An exposed phenylalanine on a strand marks the binding site on this T9SS type A sorting domain-containing protein from Flavobacterium. The starting design is an 83-residue helical minibinder that lays its first two helices across the site.

Target sequence: HPEYVGIIWNSFLSNDSFELENTISIYPNPTINNEVYVSTATELKSIVLYNINGQIIQEIKNPSKVNDVYKVSDLPKGFYLMQLATENASTTKKIIVN

Starting binder: SEELEALEASEEEEEALMLMQMVRRMIRRLKERKGVDPVKVLEGLANMVREEIKESPSLSGRLEALLAEIEREKEAYEAAEAQ

In silico complex, binder last:
Amino acid sequence: HPEYVGIIWNSFLSNDSFELENTISIYPNPTINNEVYVSTATELKSIVLYNINGQIIQEIKNPSKVNDVYKVSDLPKGFYLMQLATENASTTKKIIVN
Amino acid sequence: SEELEALEASEEEEEALMLMQMVRRMIRRLKERKGVDPVKVLEGLANMVREEIKESPSLSGRLEALLAEIEREKEAYEAAEAQ
């Protein structure tokens, strides 16, 4: 019966991606200091930032965290989509840099 | 405070429209990108759009259409990967 629960979650909700999303906090957002912090106990395999044209402005493979916090710096003013990924899941968050 | 609520709703709508444009541009550029897993990118976009649907009820129809587009693109990549 537990295997049916996993199938049901995948059918209606992207279960692995919802679990990843629930573990992540990003702050400050909006940011005025050209940086954000990603707080999570989950080990991320990548952090990718996209600008409004869909171009990658930063790609951090196998990022390092300190006390469950990843620091993302050097963010120009603007709107971005930040993709946070593990080996098997991904979530994307809107980032505003003032 | 009716005016303040209207201003907040307008700001949320503008952010949702900006997000929709960014998502569509990312989908178009995804086929040009190398070294990424397109299914994971599209999964992240879909989750973000689902969140936006909850936050922007006035645009939910357009956001649902965008979500359907993302899911179709994801299915196409999954079918290609099965080869």

That phenylalanine is target F79. Binder helix 1 covers it and the nearby hydrophobic target residues I52, L81 and Y50, while helix 2 runs along the target from the loop at T86 to the strand carrying T92. All structures here are modeled, and every binding outcome is a prediction drawn from them, not a measurement. Each trial mutates the reference, meaning the best binder design so far.

## Trial 1: L19I

Binder L19, in helix 1, has no steady contact with the target. With L19I in place, the reference is predicted to be outperformed as a binder.

I19 rests against target F79 and K94. The side chain stays the same size but branches closer to the backbone, which probably puts its carbon atoms within reach of the ring and the lysine's nonpolar stem. L19I is carried forward.

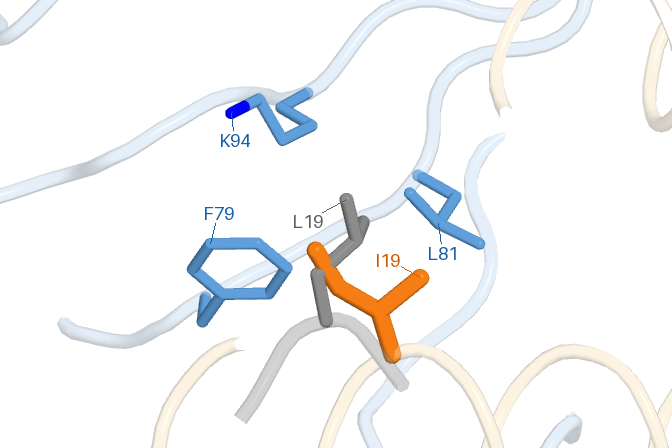
L19I near target F79, L81 and K94, with the old side chain in gray, the new one in orange and target residues in blue. These views use one predicted model apiece and draw its polar contacts as dashes; a bond that most other predictions lack is treated as absent in the text.

## Trial 2: L45S

Binder L45, in helix 2, only grazes target Q83 and T92. The computed binding call for L45S is a large loss.

S45 still brushes T92, but the backbone hydrogen bonds from binder V41 to target Q83 and from binder G44 to target T92 disappear, as does the salt bridge from binder R33 to target E59. The leucine likely supplies internal packing that positions helix 2, something a small polar serine cannot do. L45 stays.

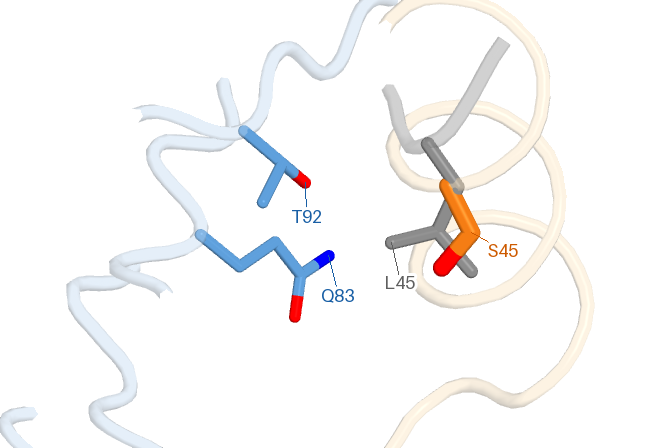
L45S beside target Q83 and T92.

## Trial 3: M22V

Binder M22, in helix 1, lies against target I52, F79, Y80 and L81. Predicted affinity after M22V: about unchanged.

The shorter V22 keeps I52 and L81 but no longer reaches the two aromatic residues, while binder E15 adds packing against target K94. The position appears to tolerate a smaller hydrophobic side chain. The reference keeps M22.

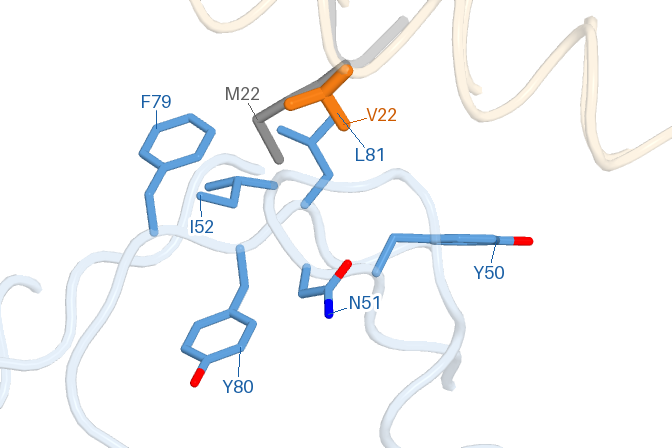
M22V among target Y50, I52, F79, Y80 and L81.

## Trial 4: E43M

Binder E43, in helix 2, touches target S17. The predicted outcome for E43M is a gain of affinity.

M43 keeps S17 and also reaches target A89, and binder N47 gains a hydrogen bond to the backbone of target S90. A flexible nonpolar chain probably suits these small, uncharged residues better than a carboxylate, which is costly to remove from water. E43M is carried forward.

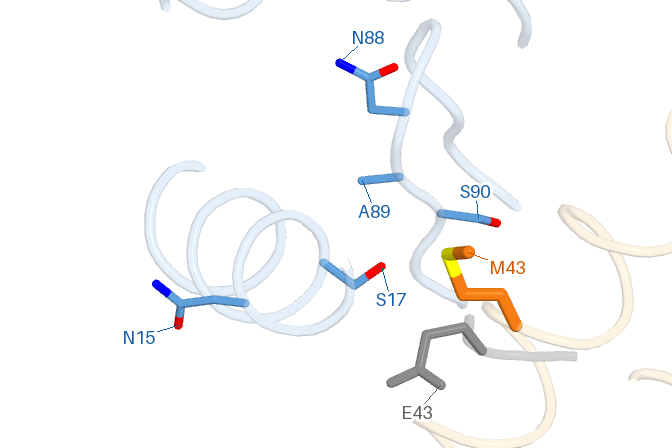
E43M with target N15, S17, N88, A89 and S90.

## Trial 5: R25E

Binder R25, in helix 1, hydrogen-bonds to the backbone of target I52 and leans on target N53. The R25E variant, set against the reference, is predicted to be a much weaker binder.

E25 still touches N53, but the hydrogen bond is gone. Arginine can donate a hydrogen bond to a backbone carbonyl and glutamate cannot, which likely accounts for the loss. R25 stays.

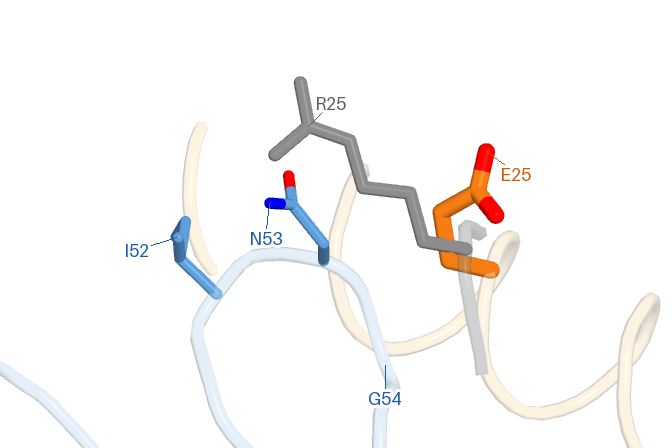
R25E at target I52, N53 and G54.

## Trial 6: K40L

Binder K40, in helix 2, hydrogen-bonds to the backbone of target T86 and E87. It also contacts target S90, both by packing and through a hydrogen bond from its own backbone. If K40L goes ahead, the variant is expected to bind better than the reference.

L40 gives up the bonds to T86 and E87, keeps the one to S90, and nestles against target E87, N88, A89 and S90. Binder M43 loses its contact with A89, and binder N47 its bond to S90. Broad packing on this loop seems to be worth more than the lysine's hydrogen bonds, which must compete with water. K40L is carried forward.

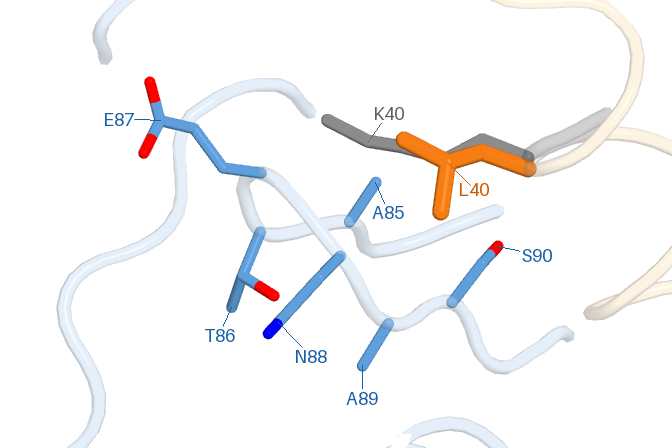
K40L against the target stretch from A85 to S90.

## Trial 7: V36R

Binder V36, in the loop between helices 1 and 2, makes no lasting target contact. The modeled binding call for V36R is a loss.

R36 forms a salt bridge with target E59. However, binder R33 loses its hydrogen bond to target Y50, and binder M26 and R29 lose their packing against target G54 and Q55, respectively. In this background, the new charge pair apparently fails to repay the disturbance around it. V36 stays in the reference.

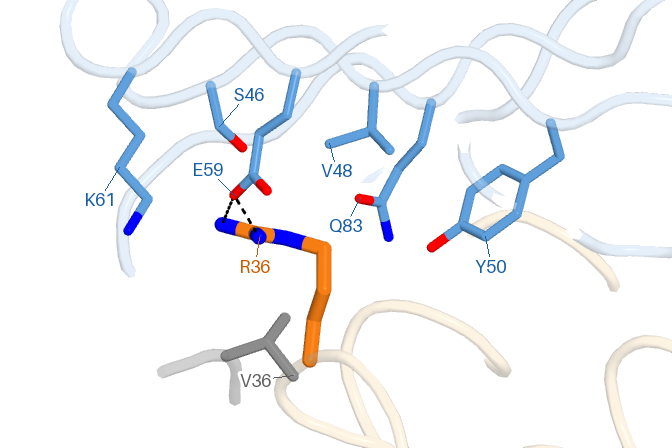
V36R near target V48, Y50, E59, K61 and Q83.

## Trial 8: M26I

Binder M26, in helix 1, sits against target Y50 and G54. Computed affinity after M26I: sharply reduced.

I26 keeps Y50 but not G54, and binder V41 loses both its packing and its backbone hydrogen bond with target Q83. With the surrounding residues as they are, the shorter, branched side chain may change how the two helices settle on the target. The reference is unchanged.

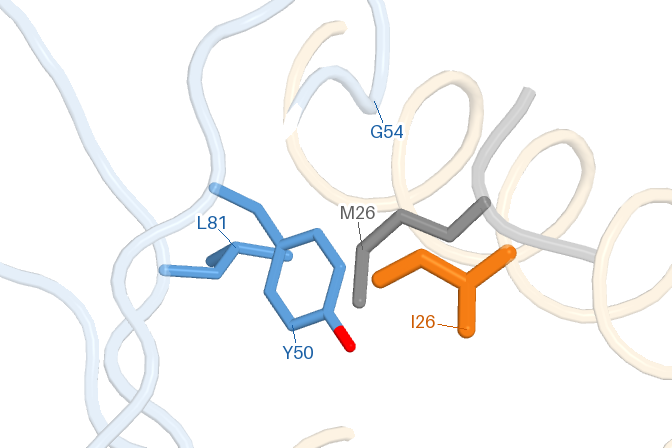
M26I beside target Y50, G54 and L81.

## Trial 9: V23T

Binder V23, in helix 1, has no steady partner on the target. The predicted outcome for V23T is a large loss of affinity.

T23 has no partner either, but contacts shift elsewhere. Binder R25 and G44 gain hydrogen bonds to target N53 and T92, while binder M26 leaves target G54 and binder V41 loses its bond to target Q83. These mixed changes do not explain the size of the loss; a hydroxyl may be unsettling the binder's core. V23 stays.

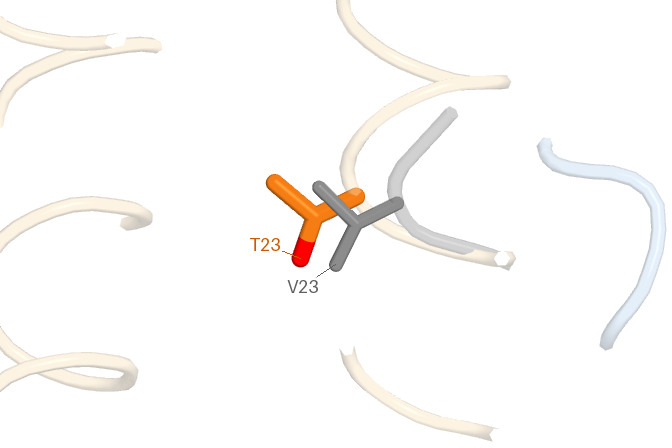
V23T, with no target residue close enough to be drawn.

## Trial 10: E15F/R33F/L45F/E51T

Binder E15, in helix 1, forms a salt bridge with target K94. Binder R33, in the loop, hydrogen-bonds to target Y50, touches I56 and pairs with E59. In helix 2, L45 grazes target Q83 and T92, and E51 lies near the like-charged target E21. Set against the reference, this variant is predicted to bind far more weakly.

F15 meets target F79, F33 lies on target Y50 and I56, F45 brushes target L81 and T92, and T51 hydrogen-bonds to target E21. Binder R29 loses its packing on target G54 and Q55. Trading salt bridges for aromatic packing may be the cost, although no single mutation can be blamed. None is kept.

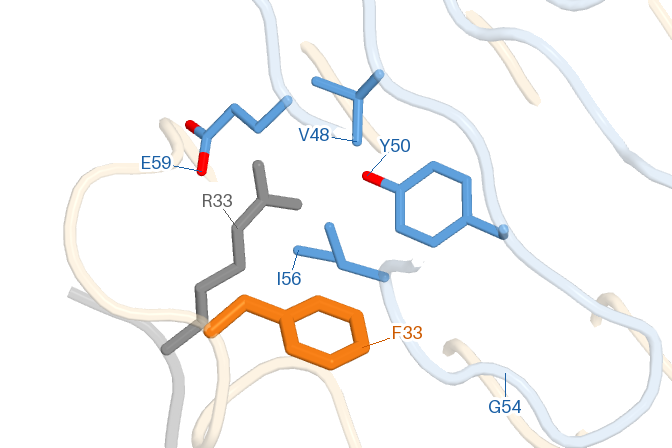
R33F with target V48, Y50, G54, I56 and E59.

## Trial 11: R29F/M43Y/G44Y/M48Q

Binder R29, in helix 1, hydrogen-bonds to the backbone of target N53 and lies along G54 and Q55. In helix 2, M43 lightly touches target L13, S17, N88 and S90, the G44 backbone bonds to target T92, and M48 covers target L81 and T92. If these mutations go ahead, the reference is expected to remain by far the better binder.

The variant cannot be placed reliably on the target, so its contacts are unknown. A tyrosine replacing a glycine so close to the target strand could well clash, but that effect is not isolated. The set is dropped.

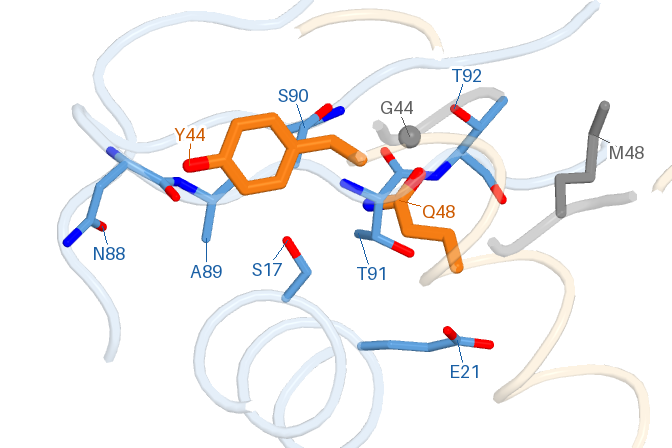
G44Y and M48Q, laid onto the earlier design's pose, near target S17, E21, S90, T91 and T92.

## Trial 12: R33E/V41A/E51Q/E52A

Binder loop residue R33 engages target Y50, I56 and E59. In helix 2, V41 touches target Q83 and bonds to it through the backbone, E51 sits near target E21, and E52 forms a salt bridge with target K94. The predicted binding call is a large loss.

No trustworthy bound arrangement emerges. R33E would put a negative charge near target E59, and E52A removes a partner for target K94, so poorer charge matching is a plausible contributor. The reference stands.

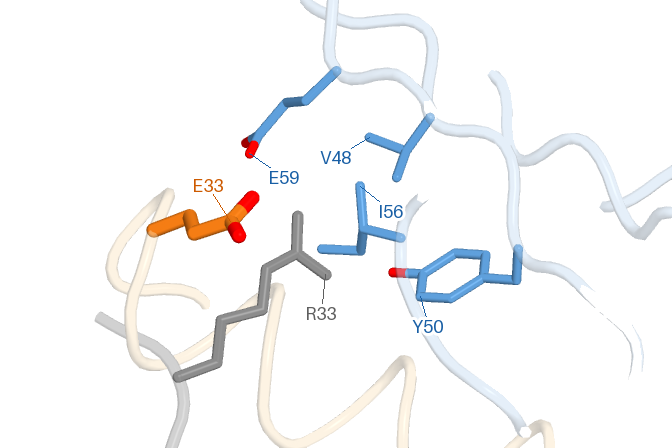
R33E, laid onto the earlier design's pose, near target V48, Y50, I56 and E59.

## Trial 13: M26Y/R33F/N47H/E51N

Binder M26, in helix 1, contacts target Y50 and G54, and R33 in the loop engages target Y50, I56 and E59. In helix 2, N47 skims target S17, E21 and S90, and E51 is close to target E21. Predicted affinity after these mutations: greatly reduced.

The modeled complex is too uncertain for contacts to explain the result. Two new rings near target Y50 might crowd the interface, but the helix 2 changes could matter too. None is carried forward.

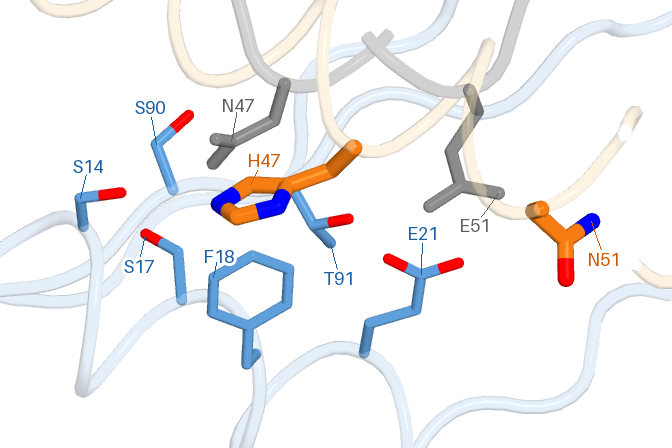
N47H and E51N near target S17, F18, E21, S90 and T91.

## Trial 14: L40R

Binder L40, in helix 2, covers target E87 through S90 and bonds to S90 through its backbone. The computed outcome for L40R is a large loss of affinity.

R40 retains A89 and S90 but leaves E87 and N88. Binder M26 also loses target G54, and binder V41 its bond to target Q83. Leucine now outranks both lysine and arginine here, suggesting that the target loop prefers compact nonpolar packing to a long cationic chain. L40 stays.

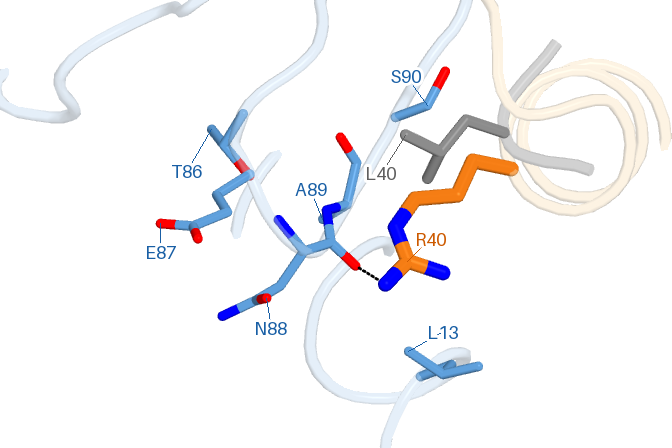
L40R beside target L13 and the stretch from T86 to S90.

## Trial 15: M18W

Binder M18, in helix 1, rests on target F79. Compared with the reference, the M18W variant is modeled as a much weaker binder.

Its position on the target is uncertain. The rigid indole is probably too bulky for the space that a flexible methionine occupies beside F79. M18W is dropped.

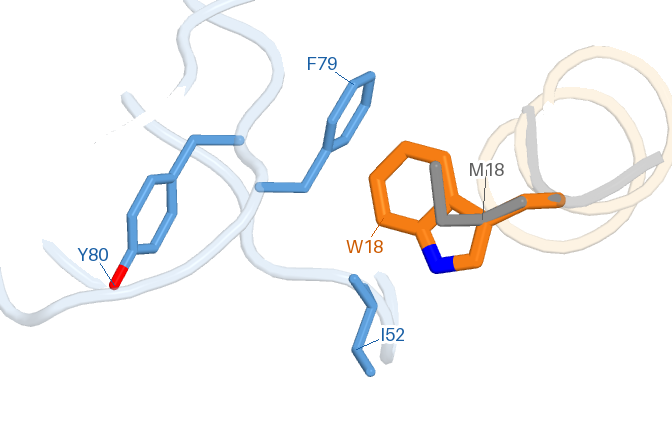
M18W, laid onto the earlier design's pose, near target I52, F79 and Y80.

## Trial 16: M18L/M26I/V36R/A76E

In binder helix 1, M18 touches target F79, and M26 touches target Y50 and G54. Neither V36 in the binder's loop nor A76 in helix 3 has a steady target contact. With these mutations in place, the reference is predicted to be outperformed.

L18 contacts both target I52 and F79, and I26 now holds both Y50 and G54. R36 lies on target I56 and pairs with E59, taking over from binder R33, which loses those contacts and its bond to Y50. E76 has no steady target partner. Along helix 2, M43 regains target A89, N47 again bonds to the backbone of target S90, and G44 gains a backbone-to-backbone hydrogen bond with target T92.

M26I and V36R each lose when made alone, so their effects appear to depend on context. L18 may seat helix 1 in a way that accommodates them, but no variant isolates it or A76E. All four are carried forward.

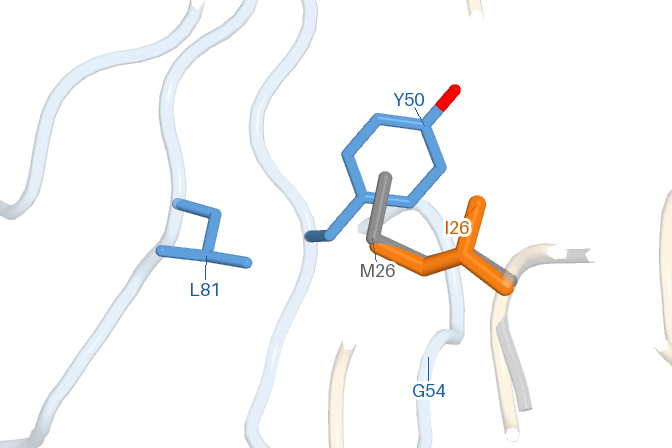
M26I in the four-mutation variant, beside target Y50, G54 and L81.

## The resulting design

The best design overall is L19I/E43M/K40L combined with M18L/M26I/V36R/A76E. It is predicted to bind far better than the start, and its interface is modeled with confidence.

Final binder: SEELEALEASEEEEEALLIMQMVRRIIRRLKERKGRDPVLVLMGLANMVREEIKESPSLSGRLEALLAEIEREKEEYEAAEAQ

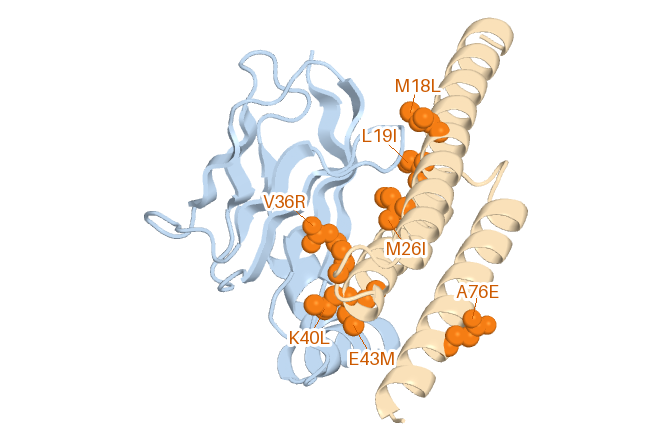
The whole final complex, with the target in pale blue, the binder in pale orange and side chains that differ from the start as orange spheres.

## What this target wants from a binder

The predictions favor medium-sized aliphatic side chains at binder positions 18, 19, 22 and 26, covering target F79, I52, L81 and Y50. Isoleucine is preferred to leucine at 19, position 22 accepts methionine or valine, and isoleucine at 26 does well only alongside other changes. On helix 2, they favor leucine at 40 and methionine at 43 against the target loop around A89. Binder G44 and M48 lie against target T92, though neither is tested alone.

Polar contacts frame this packing. Binder R25 and R29 hydrogen-bond to the target backbone from I52 to G54, a loop arginine at 33 or 36 pairs with target E59, and binder E15, E52 and E55 surround target K94.

The predictions argue against tryptophan at binder position 18, glutamate at 25 and long cationic chains at 40, and every set that adds several aromatic rings fares badly. They also favor keeping binder V23 and L45 hydrophobic, even though these residues make little or no contact with the target.